Q: What is the target, and where does the binder sit on it?

A: It is a DUF2642 domain-containing protein from Bacillota, possibly just one domain of it. The binder is a nanobody that lies across several strands and reaches a neighbouring helix. All structures and binding effects here come from prediction, with no laboratory measurement behind them.

Q: The target sequence is: MPWQEKIRFLIGQPVGISLTNGQGTSGVLCGTSDRKVLVIEYMYQDQFAMKQYDFYMIQDINGFPPCHNQQPLY

The starting nanobody is: QVQLQESGGGLEQPGGSLRLSCATSGVTFDIFVMGWYRQAPGKQRELVATFVKEDRILYADFVEGRFTISRDNAKNTVYLQMNGLRPEDTAVYYCHAQELDSDTLEVTEYWGQGTQVTVSS

Predicted structure:
């Protein structure tokens, strides 16, 4: 799975996850367990929750680009 | 195997303070996620505060700036400073940790036995 190579570079960071069913989610990437990806997701009006997604459910994992930065922040 | 040992719970008045501690031992790899959950009677266990990796801290919205998570890496201990306590904070507080194998990126999850926090109404 091409996105699996990205996990090492994205672990501990906020990521977007696109699912094979066309849906998406986002959260902080925590690692893997038993062929599932672990993510701390913000549950709207609830709190953060640890969620798991089977590898086969995942189409891609990406970091977020800077929101409005086309110039250095310094 | 990772062992988690909580302390610092007790009975407090509204507006009071408590400091919870969670010491870890038996770590083989890195503790990547480390923090606190709570569970009140009849409710689901919910995240209070956690470290992810070295610097990322997540707080539940209900914390509202009243609690502060911190750590002492030399002692492998994580703290939860709880100020402005309210009766709604009454719960068993659980230390939670995830050990990450940096080679495989596999995670093993560990829980403490819990420490009771009671805030009088």
């Amino acid at each position: 799975m091409p996105w699996q190579e990205k996990i090492r570079f994205l672990i501990g960071q906020p990521v977007g996850i696109s699912l094979t069913n066309g849906q998406g989610t986002s959260g902080v990437l925590c690692g893997t367990s038993d062929r599932k990806v672990l993510v701390i997701e913000y549950m709207y009006q609830d709190q953060f929750a640890m969620k798991q997604y089977d590898f086969y459910m995942i189409q891609d994992i990406n970091g977020f680009p800077p929101c409005h930065n086309q110039q250095p922040l310094y | 195997q990772v062992q988690l040992q909580e302390s610092g719970g007790g009975l407090e008045q509204p507006g009071g303070s408590l400091r919870l501690s969670c010491a870890t031992s038996g770590v083989t790899f890195d503790i990547f996620v480390m923090g606190w959950y709570r569970q009140a009677p009849g409710k689901q266990r919910e995240l209070v505060a956690t470290f992810v990796k070295e610097d990322r801290i997540l707080y539940a919205d209900f914390v509202e700036g009243r609690f502060t998570i911190s750590r002492d890496n030399a002692k492998n201990t994580v703290y939860l400073q709880m100020n402005g306590l309210r009766p709604e904070d009454t719960a068993v507080y659980y230390c939670h940790a995830q050990e990450l194998d940096s080679d495989t990126l596999e995670v093993t999850e560990y829980w403490g036995q819990g420490t009771q926090v009671t805030v009088s109404s």

Which residues meet?

A: Numbering runs sequentially along each chain, without an antibody scheme. CDR1 covers target I11, G12 and C30, while CDR2 lies over G12, P14, V28, I40 and F48. CDR3 runs from the helix at I7 and R8 to the strand at T32, and the framework reaches Y42, Q47 and F48.

Q: I'm tempted to drop the binder edit L105->E, in CDR3. Would I miss a better binder?

A: No, predicted binding declines. Leucine rests against target I7 and R8 while its backbone hydrogen-bonds to T32. With glutamate, the model finds no reliable placement for the nanobody. Despite the nearby arginine, this partly greasy spot probably tolerates a carboxylate poorly.

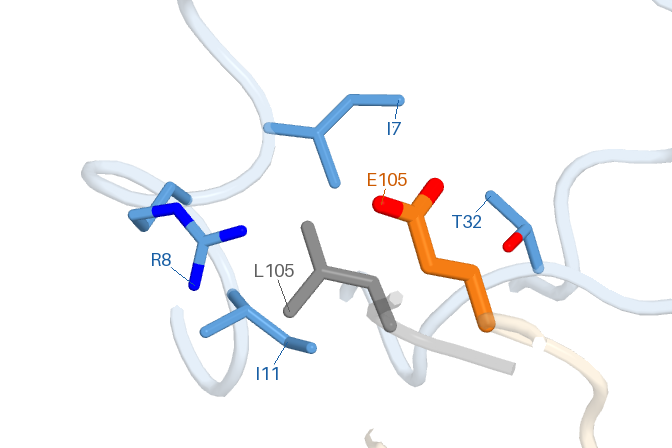
L105->E, overlaid on the earlier pose near target I7, R8, I11 and T32, with the old side chain gray, the new one orange and target residues blue. Here and below, any dashes link polar atoms that lie close in one sampled model; the text goes by what most predictions agree on, which may be fewer bonds.

Q: In which direction does V52->T, in CDR2, push predicted binding?

A: Downward. Valine lies against target V28, and with threonine the binding pose becomes uncertain. The two have similar shapes, so the likely cost is putting a hydroxyl against a hydrophobic surface.

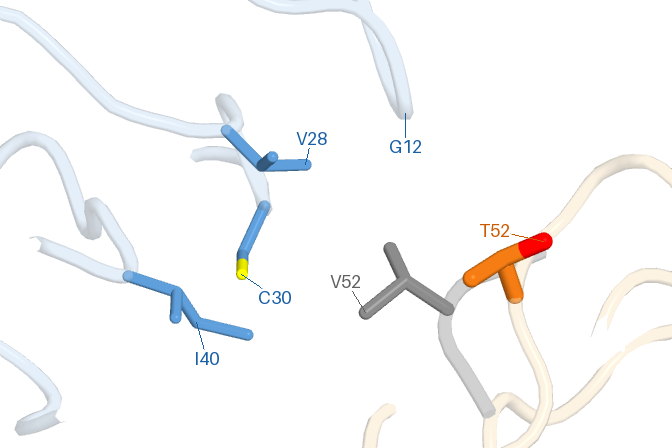
V52->T with target G12, V28, C30 and I40.

Q: What is the expected outcome of L105->V?

A: Probably unchanged binding, so the starting design stays the incumbent. Valine keeps leucine's contacts with target I7, R8 and T32 and adds I11, while binder V107 loses touch with G31. A smaller hydrophobic residue apparently serves as well.

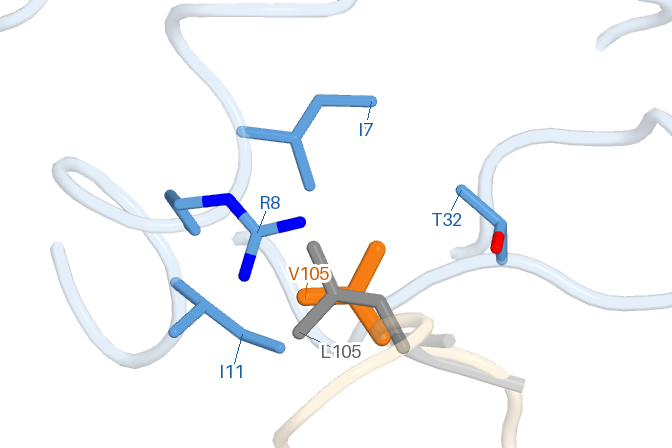
L105->V with target I7, R8, I11 and T32.

Q: Is the Y59->M variant predicted to be better, worse or the same as the incumbent?

A: Better, and it becomes the incumbent. Tyrosine and methionine both only graze target F48 from this CDR2 position, so the contacts do not explain the gain.

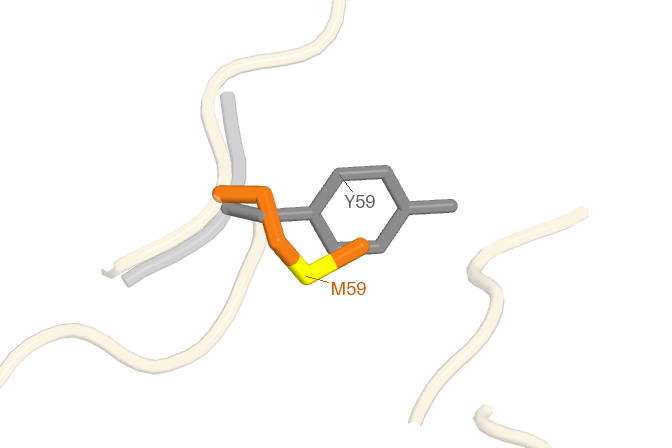
Y59->M, with no target residue close enough to draw.

Q: Is R56->T/S102->I predicted to strengthen or weaken binding?

A: To weaken it. In CDR2, R56 hydrogen-bonds to the backbone of target G12 and lies across P14 and V28. In CDR3, the backbone of S102 bonds to target R8. The variant has no dependable pose. Threonine may be too short to replace arginine, but neither edit can be blamed separately.

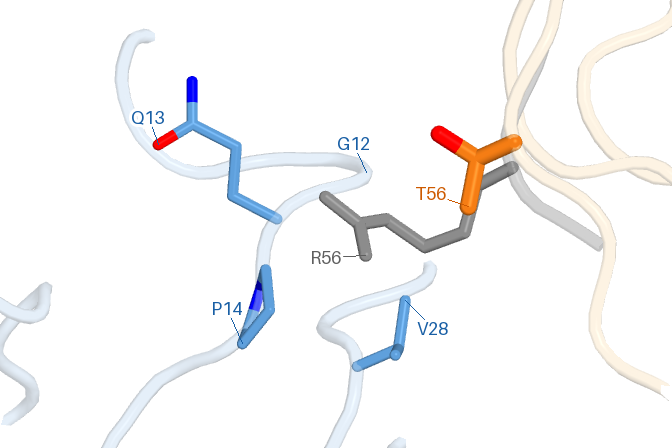
R56->T with target G12, Q13, P14 and V28.

Q: Would leaving R56->M off the panel mean missing a better binder?

A: No, it is predicted to bind about the same, so arginine stays. Methionine gives up the hydrogen bond to target G12 but still covers P14 and V28. This suggests that arginine's long hydrocarbon stem matters more than its charged tip.

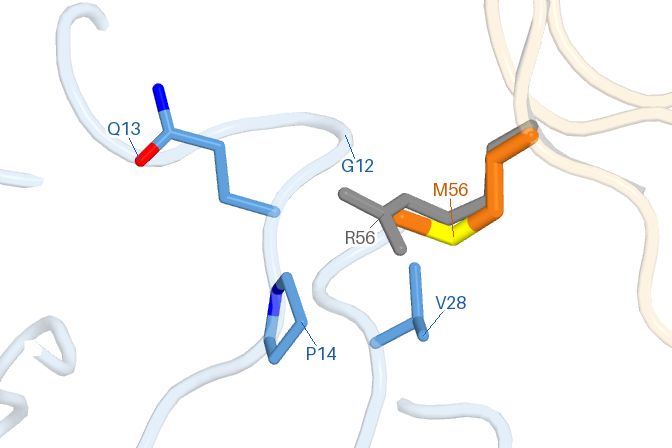
R56->M with target G12, Q13, P14 and V28.

Q: Which way does F32->N/L105->V move predicted binding?

A: Sharply upward, and both edits join the incumbent. In CDR1, phenylalanine covers target I11, G12 and C30, whereas asparagine only brushes I11. Binder K53 now reaches I11 and G12, though L100 loses I11 and E106 loses its bond to the backbone of target D34. V105 keeps leucine's contacts.

Removing the ring may let CDR2 settle closer. L105->V alone made little difference earlier, which points toward F32->N, but that edit is never seen alone, so the gain belongs to the pair.

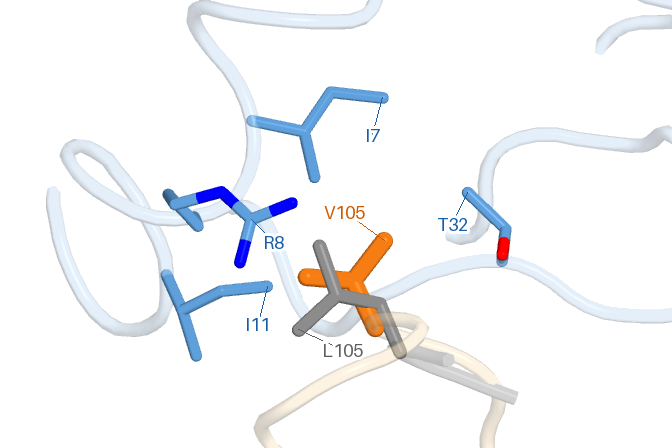
L105->V with target I7, R8, I11 and T32.

Q: What outcome is expected from K53->P, in CDR2?

A: Probably much weaker binding. Lysine touches target I11 and G12, while proline keeps only G12. Binder V33 also loses target C30, V52 loses G12 and R56 loses P14, although Q98 gains C30 and V107 gains G31. Proline's constrained backbone plausibly distorts the loop and displaces its neighbours.

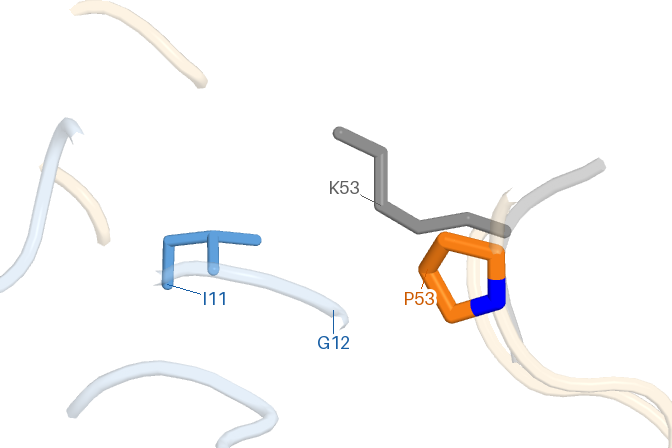
K53->P with target I11 and G12.

Q: Is R56->N modelled as better, worse or the same as the incumbent?

A: Worse. Asparagine preserves the hydrogen bond to target G12 but no longer covers P14 and V28. Methionine did the reverse and held level, so the hydrophobic contact seems to be the valuable part.

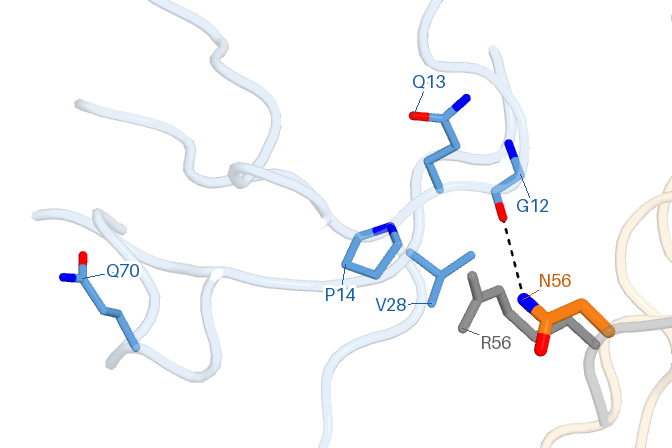
R56->N with target G12, Q13, P14, V28 and Q70.

Q: Is V52->S predicted to strengthen or weaken binding?

A: To weaken it greatly. Valine now sits against target G12 and V28, and with serine the model cannot place the binder with confidence. Serine is both smaller and polar, so, as with threonine, the likely problem is a poor match to a hydrophobic patch.

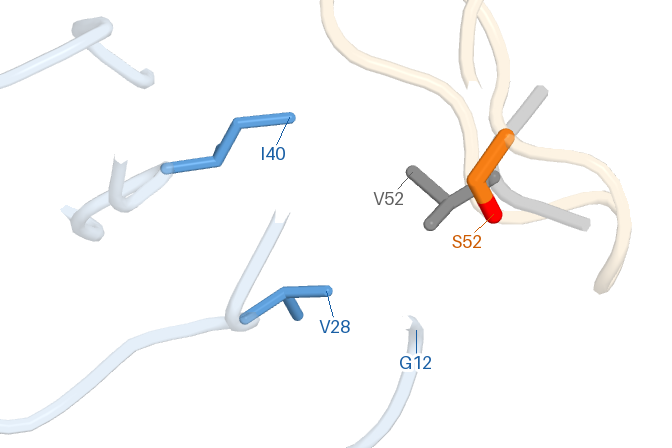
V52->S with target G12, V28 and I40.

Q: I'm inclined to skip E54->D, in CDR2. Would I lose a better binder?

A: No, predicted binding falls. Neither acid makes a lasting contact with the target. Binder N32 even gains a hydrogen bond to the backbone of target C30, and L100 and V105 reach I11, so the contacts leave the decline unexplained.

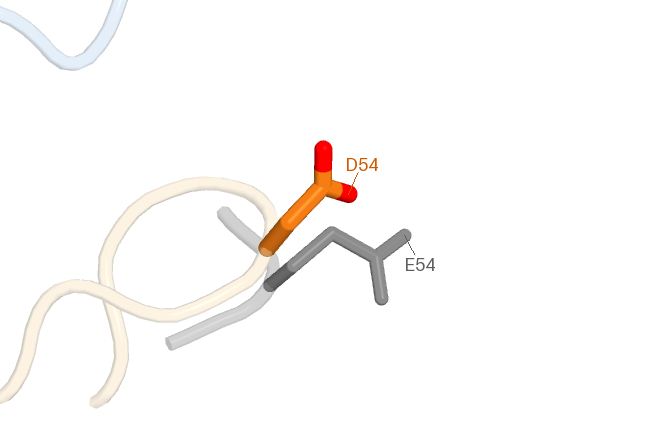
E54->D, with no target residue near enough to show.

Q: In which direction does D103->Q, in CDR3, push predicted binding?

A: Nowhere much, and aspartate stays. Both residues hydrogen-bond to target R8 through their backbone, which probably explains why removing the negative charge matters so little.

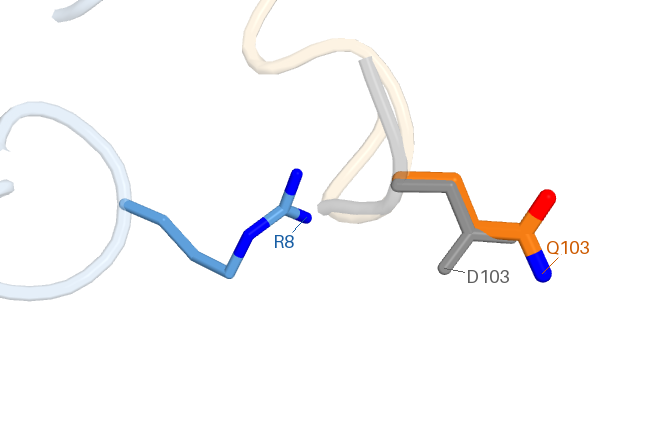
D103->Q with target R8.

Q: What is the expected outcome of V52->F?

A: Probably far weaker binding. The ring keeps target V28 and reaches C30 and I40, but loses valine's contact with G12. Binder V33 loses target C30, K53 loses G12 and F62 loses Q47, while Q98 gains C30 and both L100 and V105 gain I11. The bulk seems to shift the interface. Together with threonine and serine, this suggests the spot needs a side chain that is both nonpolar and compact.

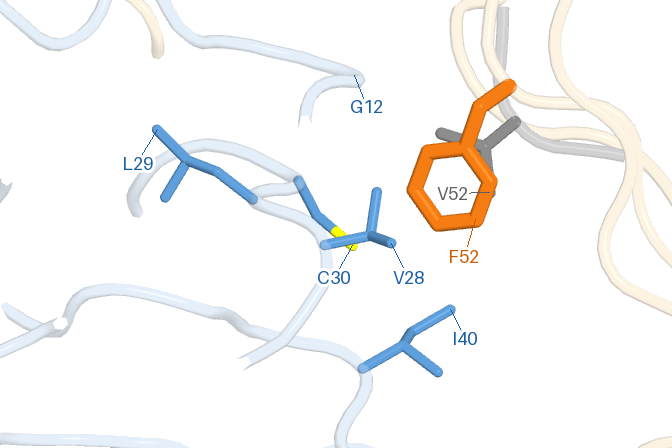
V52->F with target G12, V28, L29, C30 and I40.

Q: Does Q98->L, in CDR3, come out better, worse or the same in the predictions?

A: Better, and it is carried forward. Glutamine only skims target C30, L38 and M50, whereas leucine settles against C30. Binder N32 gains a hydrogen bond to the C30 backbone, L100 and V105 reach I11, and E106 loses contact with T32. The same outlying gains accompanied E54->D, so the likelier explanation is leucine's own fit to this nonpolar patch.

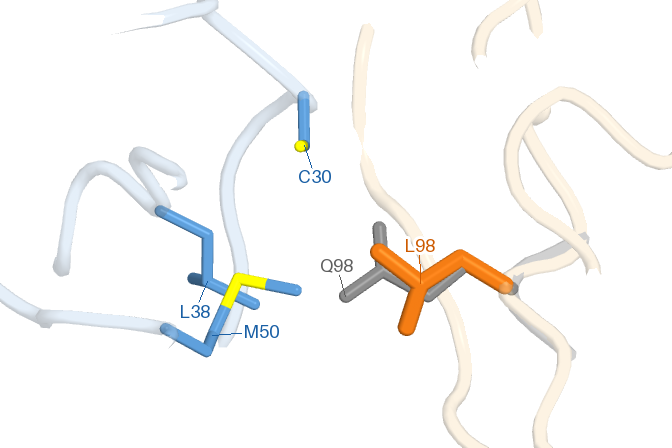
Q98->L with target C30, L38 and M50.

Q: Is L98->S/T104->S predicted to strengthen or weaken binding?

A: To weaken it greatly. Serine at 98 loses leucine's hold on target C30 and finds no stable replacement. At 104, also in CDR3, either residue only grazes target T32. The lost leucine is the natural suspect, but the two edits are not separated.

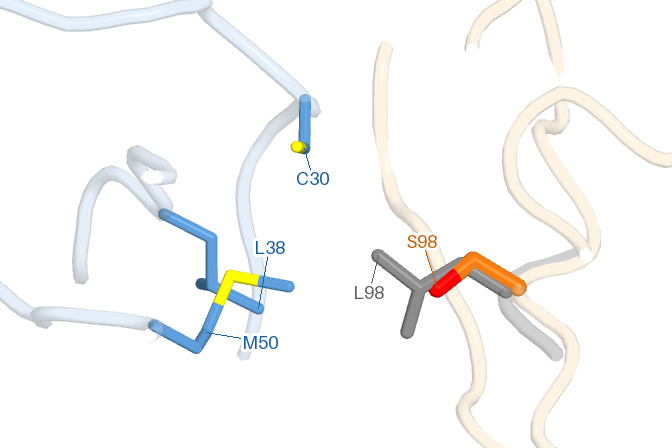
L98->S with target C30, L38 and M50.

Q: If I drop K53->R, do I miss a better binder?

A: No, predicted binding is about the same, and lysine stays. In this incumbent lysine touches target G12, and arginine adds I11 with no evident benefit. Either long, flexible, positive side chain seems acceptable.

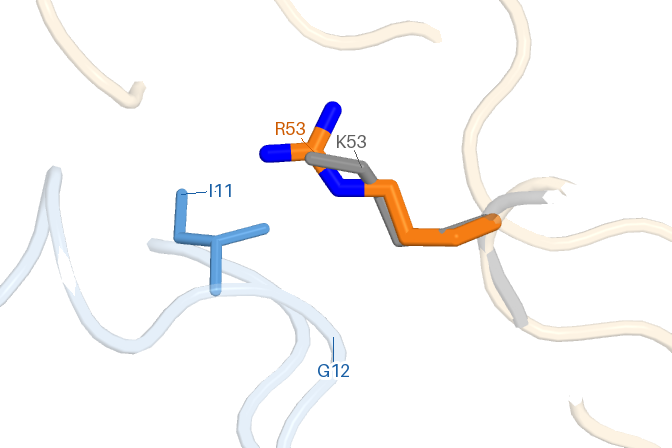
K53->R with target I11 and G12.

Q: Which way does V107->I, in CDR3, push predicted binding?

A: Downward. Isoleucine keeps valine's backbone pairing with target T32 and adds a contact with L38. The extra carbon may crowd the paired strands, but the contacts themselves show no cause.

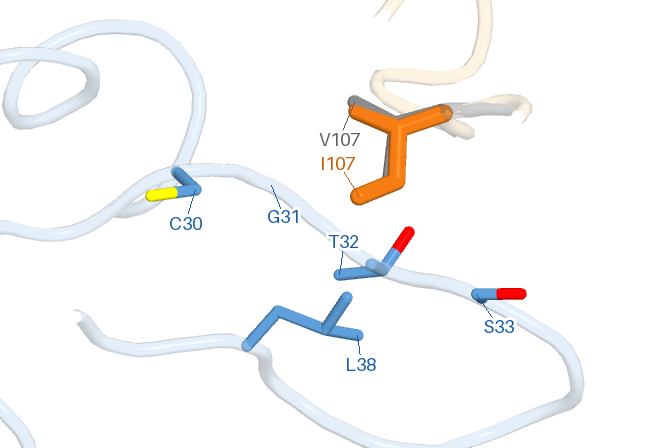
V107->I with target C30, G31, T32, S33 and L38.

Q: What outcome is expected from S102->W?

A: Probably unchanged binding, so serine stays. Tryptophan retains the backbone hydrogen bond to target R8 and also leans on R8 and I11. There is apparently room for the ring, but little to gain from it.

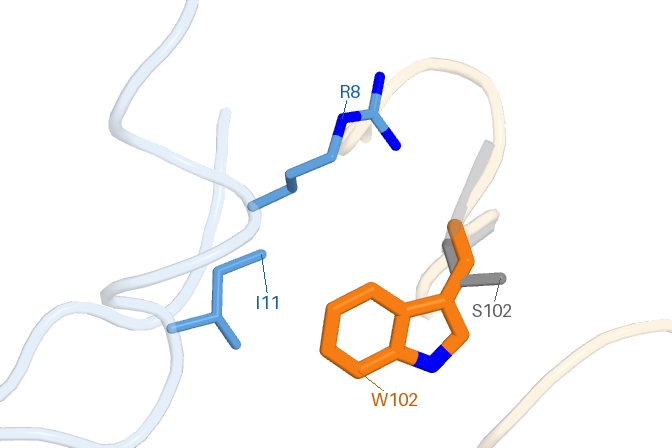
S102->W with target R8 and I11.

Q: Which design is best overall?

A: The one carrying F32->N/Y59->M/Q98->L/L105->V. It is predicted to bind far better than the start, with a confidently modelled interface.

Its sequence is: QVQLQESGGGLEQPGGSLRLSCATSGVTFDINVMGWYRQAPGKQRELVATFVKEDRILMADFVEGRFTISRDNAKNTVYLQMNGLRPEDTAVYYCHALELDSDTVEVTEYWGQGTQVTVSS

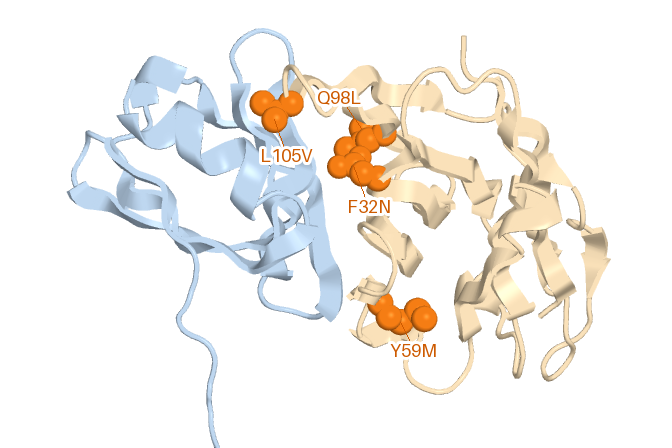
The whole final complex, with the target pale blue, the binder pale orange and side chains that differ from the start as orange spheres.

Q: What does this target want from a binder?

A: The predictions favor closely fitted nonpolar side chains over its strands. At binder 52 that means valine against target G12 and V28, and at 98 it means leucine against C30. Position 56 favors a long side chain, arginine or methionine, across P14 and V28. Position 105 takes valine or leucine against I7 and R8, and 53 takes lysine or arginine beside G12.

Backbone hydrogen bonds link binder 105 and 107 to target T32, with valine preferred to isoleucine at 107. They also link 102 and 103 to R8, where the side chain seems to matter less. Binder V33, L47, L58, D61 and L100 contribute further contacts but are never varied. The predictions also favor asparagine at 32 alongside V105 and, for unclear reasons, methionine at 59 and glutamate at 54.

They disfavor polar or bulky residues at 52, proline at 53, a short side chain at 56 and glutamate at 105. Added contacts alone are no guarantee of better predicted binding.